Scientist: The target is a bacterial transcriptional regulator of the TetR/AcrR family. Its site is mostly helical, with a short loop alongside.

Target sequence: MSSRTDTKKGTEDSSPARRRRVSAPERRELILDAALEVFARRGYHGSSIDEIAHAAGVSKALIYEHFPSKRDLHISLLELHIQEIFERLATAAATSDPGEVRLEAGVNAFLEFVETRRDAFRMLFRDAVEQDVAEMLLGVQQQVGAAVAGLIAAEPRTERGNREESARAIEMLGQLLAGAVQSLALWWGDHEEIPRERLVQVVMDFAWLGLERLRAGERFER

Starting minibinder, 63 residues: GIREDSQDWLERMEGRTPQVIFEEFKKELKKLKKKYGDKEFERAKFNMFKGFFSLLFESLFNQ

This is the structural model for those sequences.
Amino acid sequence: MSSRTDTKKGTEDSSPARRRRVSAPERRELILDAALEVFARRGYHGSSIDEIAHAAGVSKALIYEHFPSKRDLHISLLELHIQEIFERLATAAATSDPGEVRLEAGVNAFLEFVETRRDAFRMLFRDAVEQDVAEMLLGVQQQVGAAVAGLIAAEPRTERGNREESARAIEMLGQLLAGAVQSLALWWGDHEEIPRERLVQVVMDFAWLGLERLRAGERFER
Amino acid sequence: GIREDSQDWLERMEGRTPQVIFEEFKKELKKLKKKYGDKEFERAKFNMFKGFFSLLFESLFNQ
């Protein structure tokens, strides 16, 4: 059903040609979307380039033009979704709101990603991966924990005792909270009837106890 | 190259507020994509996001 009339209408020059001929960025997105579905369903090792090509409606040759190997395709897909997580957390944090409000917005932003990108979340946390991929994911986890520490540090607090020890406590709390949220999100996959807002509330109630201690100038004991 | 330009950007953003870092990062992404093209940009994009993310949240930590 080629649209001959599209080339004759008043807006013919730029848009119709692009829509009829899928651009390289559009082909890349089609491949990534298909790969996500296949990887989420079959896991990395259980999937093949043939299956992804079929799901995307393209040739294997076209996939190899964009992604030299299944491994490169997998890593690119992981990185794409990690970027999205970074963007969502950054958006929540780049405001003038108090730190607690920014922390809640970040928790909500992450859980919204989990809710709306369920295939990506499963791929990121389910698959057995090679050591270099595992190291990359661990580094990302640690970055998120550090980001949470930054949100906590933005809260006003009473400074009592050693400033260095307080900063270390905040760093540890950030890592702890990030890990707790990830664990809750994995559990949530089996309890999807629970609305996101409820999980956000539970996380914030949990974190509030730690924040109260920091506000009072308390330190974590060894 | 794109790696050096990205590192120079990170250095220029030190000491800025989280809001400025976020807005300037969006501009820098557009600039680097135009300067280096889609293929090189896509290969470097993840590392640029990692650097941006660390810088933004370090600026919050040090407020």

Colleague: Every structure and outcome we discuss is a computational prediction, with nothing measured. Each swap is in the binder, and each candidate is built on and compared with the running best, initially the starting design.

Scientist: How does K45H, in the binder's third helix, fare?

Colleague: It comes out behind in the prediction. K45 rests against target Q83, while the histidine version cannot be placed reliably. A short ring may lack lysine's reach.

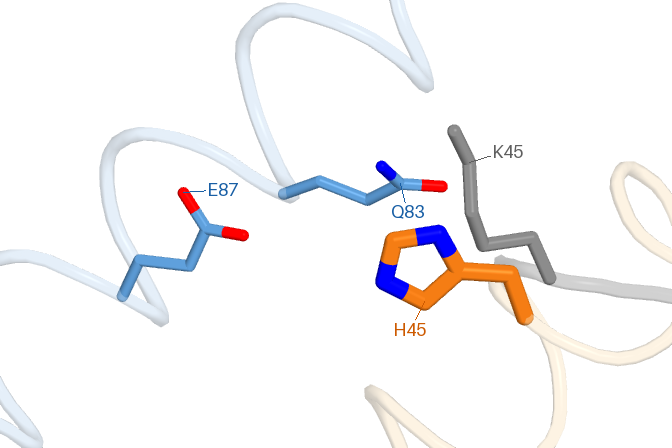
K45H laid onto the earlier pose, with the old side chain gray, the new one orange, and target Q83 and E87 blue. The close-ups each come from a single predicted structure, whose polar contacts are dashed; the text goes by what most predictions agree on, which may be fewer bonds.

Scientist: And F46I, next door?

Colleague: That falls behind too. F46 lies against target E79 and I82, with a backbone hydrogen bond to Q83. Isoleucine leaves the pose uncertain, perhaps because it cannot cover the same surface.

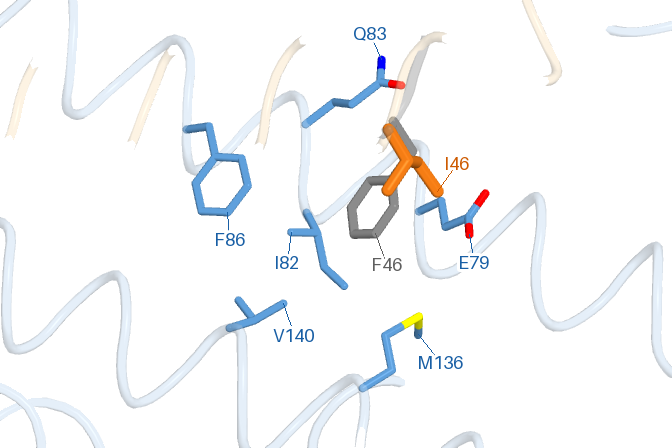
F46I laid onto the earlier pose, near target E79, I82 and Q83.

Scientist: What about F22I, in the second helix?

Colleague: The prediction puts it behind. F22 covers target A90, T91 and A94, and no dependable pose emerges with isoleucine. Those small residues probably suit a broad, flat partner.

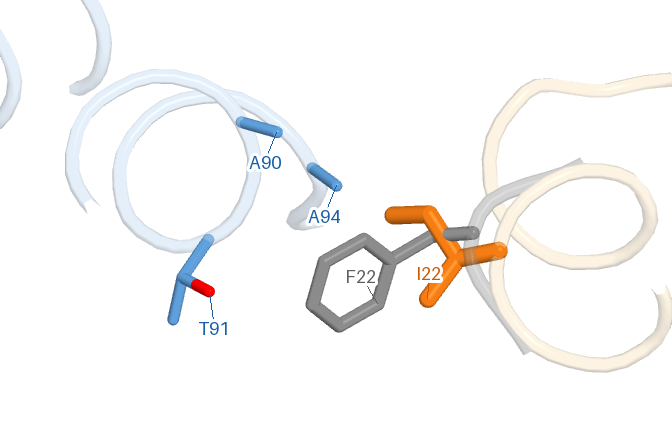
F22I beside target A90, T91 and A94.

Scientist: Back in the third helix, what do F49K and S54T do together?

Colleague: They come out far behind. F49 touches target Q83 and S54 hydrogen-bonds to target Q143, but this candidate has no convincing placement. Either the exchange of a ring for a charge or threonine's branching within a helix could be responsible.

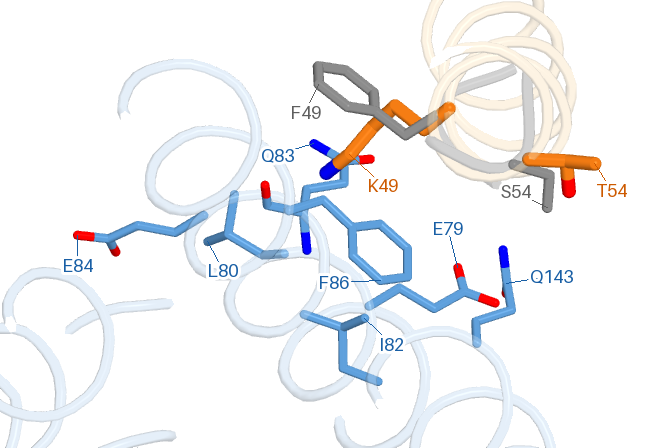
F49K and S54T laid onto the earlier pose, near target Q83, F86 and Q143.

Scientist: How about L60F, near that helix's end?

Colleague: It lands behind. L60 sits against target G150, whereas phenylalanine leaves the arrangement unresolved. Glycine lets helices approach closely, so a larger ring may crowd the spot.

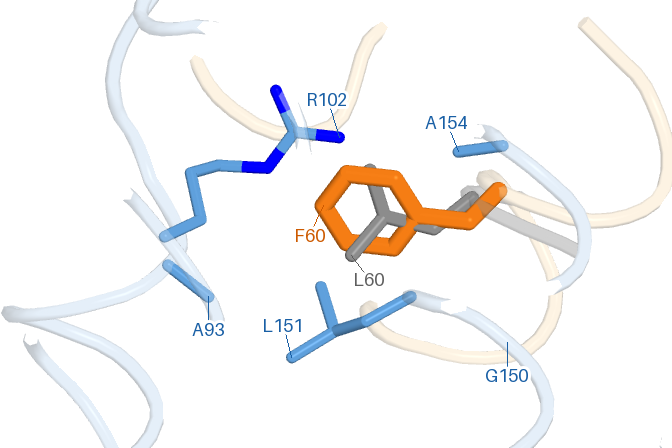
L60F near target G150, L151 and A154.

Scientist: What happens with F46W?

Colleague: It comes out far behind in the prediction. Phenylalanine's fit against target E79 and I82 gives way to an unreliable pose. Tryptophan may be too bulky, which suggests aromatic character alone is insufficient.

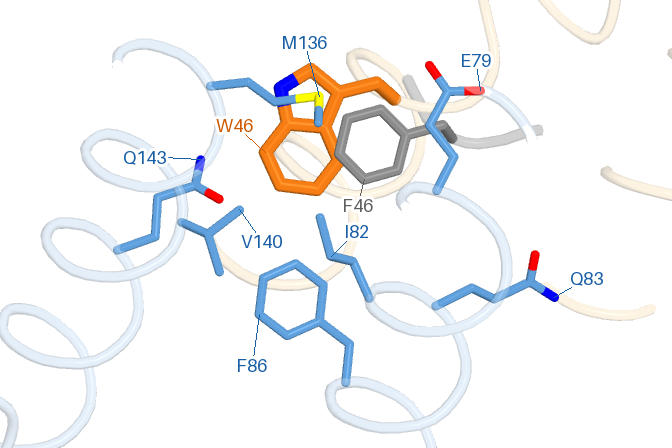
F46W near target E79, I82, Q83 and M136.

Scientist: And F49Y with L56F, both in the third helix?

Colleague: This candidate comes out far ahead and becomes the running best. Y49 keeps the contact with target Q83 and adds F86. Where L56 only grazes target A90 and A93, F56 settles against both and reaches A94. Binder Q19 loses its contacts with target A94 and T95. Broader aromatic coverage plausibly explains the gain, but neither swap can be credited alone.

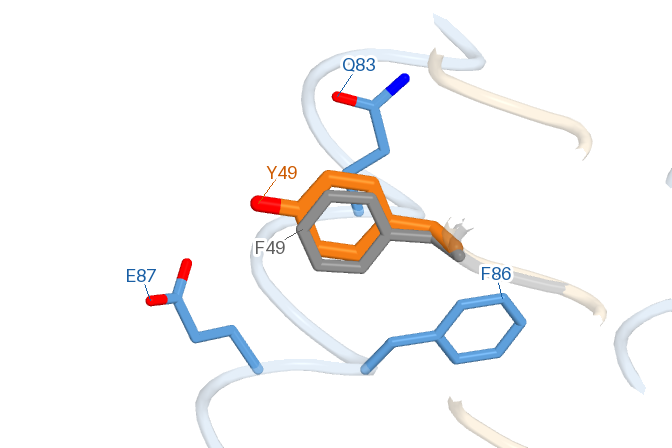
F49Y beside target Q83, F86 and E87.

Scientist: With those carried forward, what does the neighbouring F57A do?

Colleague: It moves far ahead in the prediction and is kept. F57 contacts target L89, A90, A93, A147 and L151, while alanine meets only A146 and A147. However, binder Q19 regains target A94 and T95, and Y49 now lies against target E87. The ring may have been propping the surfaces apart despite its many contacts.

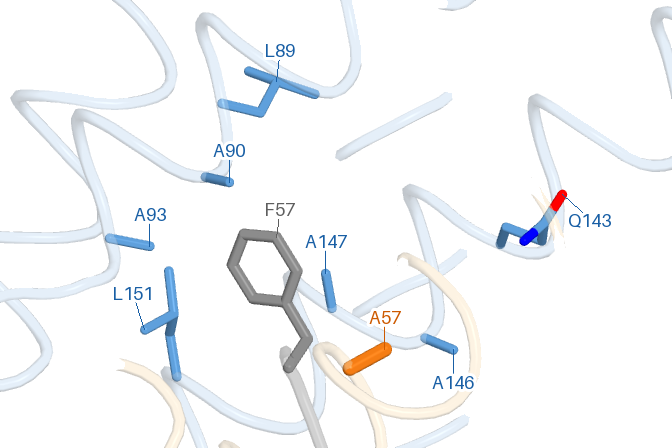
F57A near target L89, A90, A93, A146, A147 and L151.

Scientist: How does K45T do on that running best?

Colleague: It drops far behind. Lysine still leans on target Q83, and threonine gives no trustworthy pose. As with histidine, the loss of a long, flexible chain may matter.

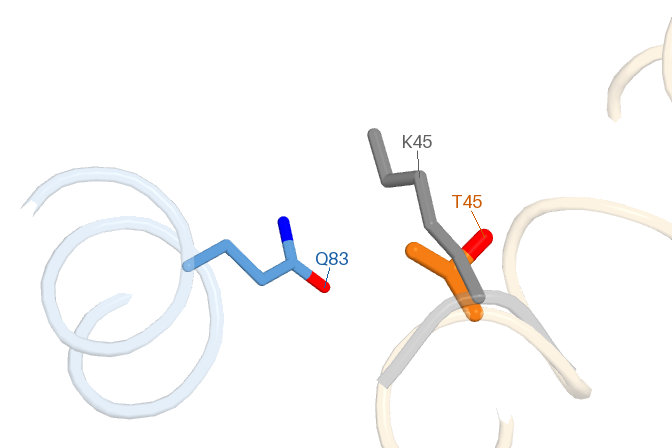
K45T laid onto the earlier pose, beside target Q83.

Scientist: What about F56N?

Colleague: The prediction places it far behind. F56 covers target A90, A93 and A94, and with asparagine the binder's position is uncertain. A small polar amide is probably a poor match for this alanine patch.

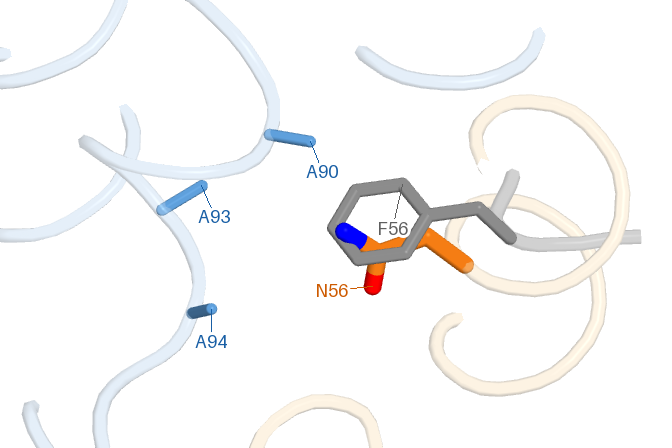
F56N beside target A90, A93 and A94.

Scientist: And F46N?

Colleague: Also far behind. F46 now nestles against target E79, I82, Q83 and M136, while asparagine yields no reliable placement. Taken with isoleucine and tryptophan, this suggests a preference for a nonpolar ring of phenylalanine's size.

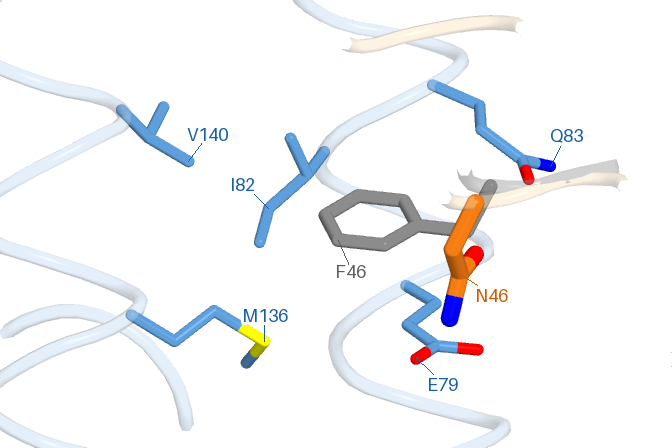
F46N laid onto the earlier pose, near target E79, I82, Q83 and M136.

Scientist: Where does Y49L land?

Colleague: Far behind the running best. Y49 lies across target Q83, F86 and E87 and hydrogen-bonds to E87. With leucine, the binder adopts a different pose, in which L49 meets target E79. Tyrosine may therefore help hold the helix in register.

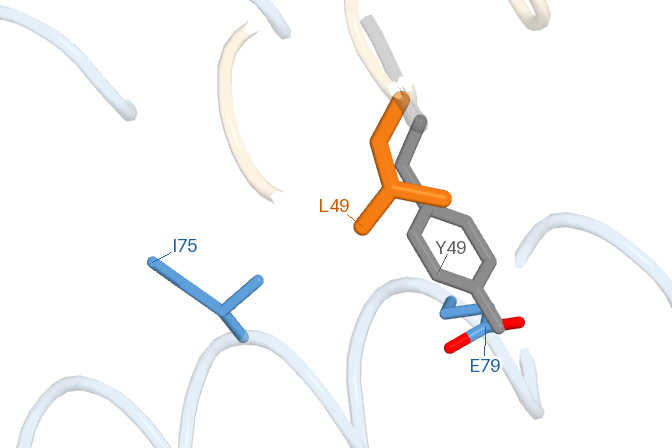
Y49L with the old binder laid onto the new pose, near target I75 and E79.

Scientist: What does Y49R give?

Colleague: It comes out far behind as well. Arginine could in principle pair with target E87, tyrosine's hydrogen-bond partner, but no credible pose appears. A complementary charge seems unable to replace the ring.

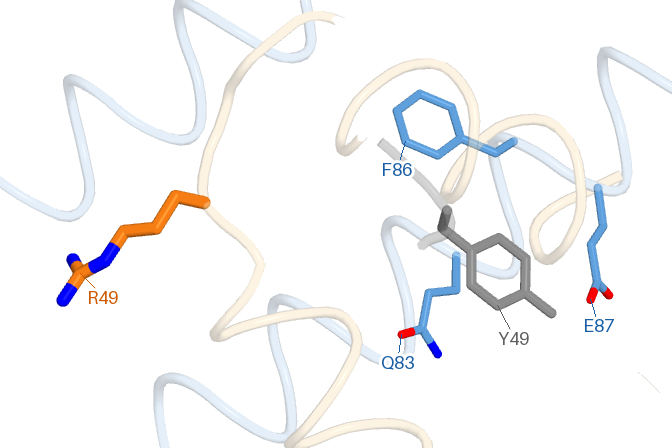
Y49R laid onto the earlier pose, beside target Q83, F86 and E87.

Scientist: How about F61A, near the binder's C-terminus?

Colleague: It comes out ahead and becomes the running best. F61 presses against target G150, A153 and A167, whereas alanine just brushes G150, A153 and A154. Binder Q63 gains a hydrogen bond to the backbone of target T95, while S54 loses its bond to target Q143 and L60 loses contact with target A93. Less bulk may let the tail settle, though these mixed changes don't clearly explain the gain.

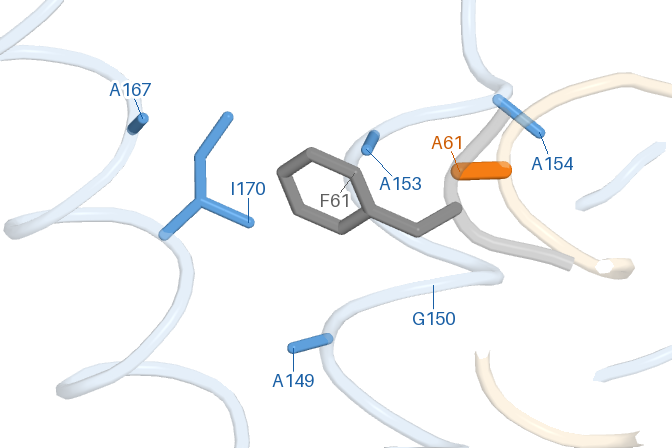
F61A near target G150, A153, A154 and A167.

Scientist: From there, what about A57D?

Colleague: That falls far behind in the prediction. Alanine fits against target A146 and A147, but aspartate only skims Q143 and A146, and binder F53 loses contact with target V144. Burying a charge in this tight, nonpolar spot is probably costly.

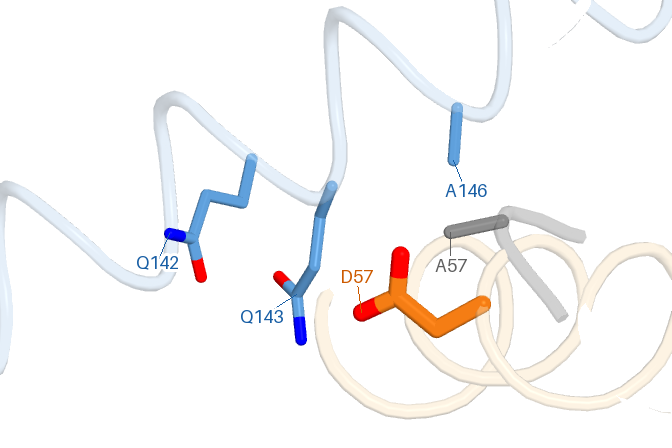
A57D with the old binder laid onto the new pose, near target Q142, Q143 and A146.

Scientist: And Y49Q?

Colleague: It ends up far behind. Glutamine keeps the contact with target Q83 but loses F86 and E87, including the hydrogen bond. A flexible polar chain apparently cannot stand in for tyrosine.

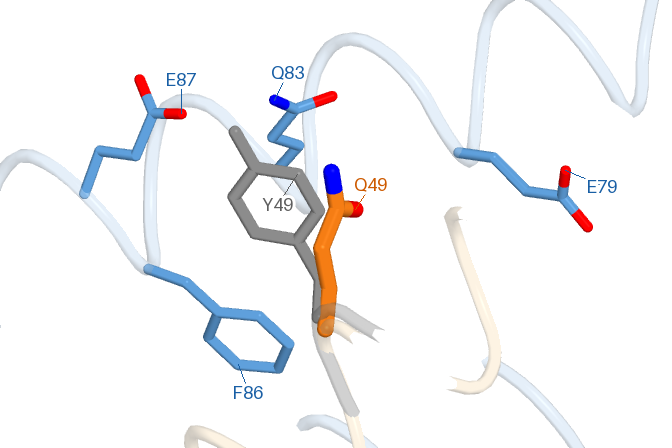
Y49Q near target E79, Q83, F86 and E87.

Scientist: Which design is best overall?

Colleague: The one carrying F49Y, L56F, F57A and F61A. It comes out far ahead of the start, with a confidently predicted interface.

Its sequence: GIREDSQDWLERMEGRTPQVIFEEFKKELKKLKKKYGDKEFERAKFNMYKGFFSLFAESLANQ

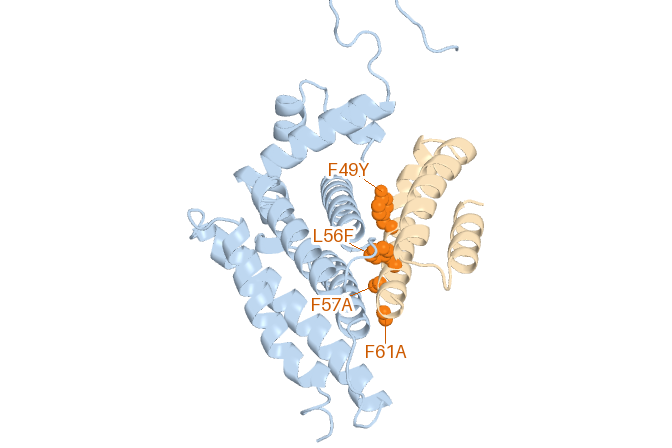
The whole final complex, with the target pale blue, the binder pale orange and side chains that differ from the start as orange spheres.

Scientist: So what does this target want from a binder?

Colleague: The predictions favor an aromatic face along the third helix. That means phenylalanine at 46 against target I82 and M136, tyrosine at 49 against target F86 and bonded to E87, and phenylalanine at 56 over the alanine patch. Binder F53 sits among target F86, L89, Q143, V144 and A147, and binder E42 forms a salt bridge with target R28, though no swap tests either position.

Around that face, they favor F22's ring over target A90, T91 and A94, K45's long chain beside target Q83, and L60 against target G150. Alanine is preferred at binder positions 57 and 61, facing the target helix that runs from A146 to A154. The predictions argue against bulky rings at 57, 60 or 61, a negative charge at 57, shorter chains at 45, tryptophan at 46, and removing the rings at 22, 46, 49 or 56.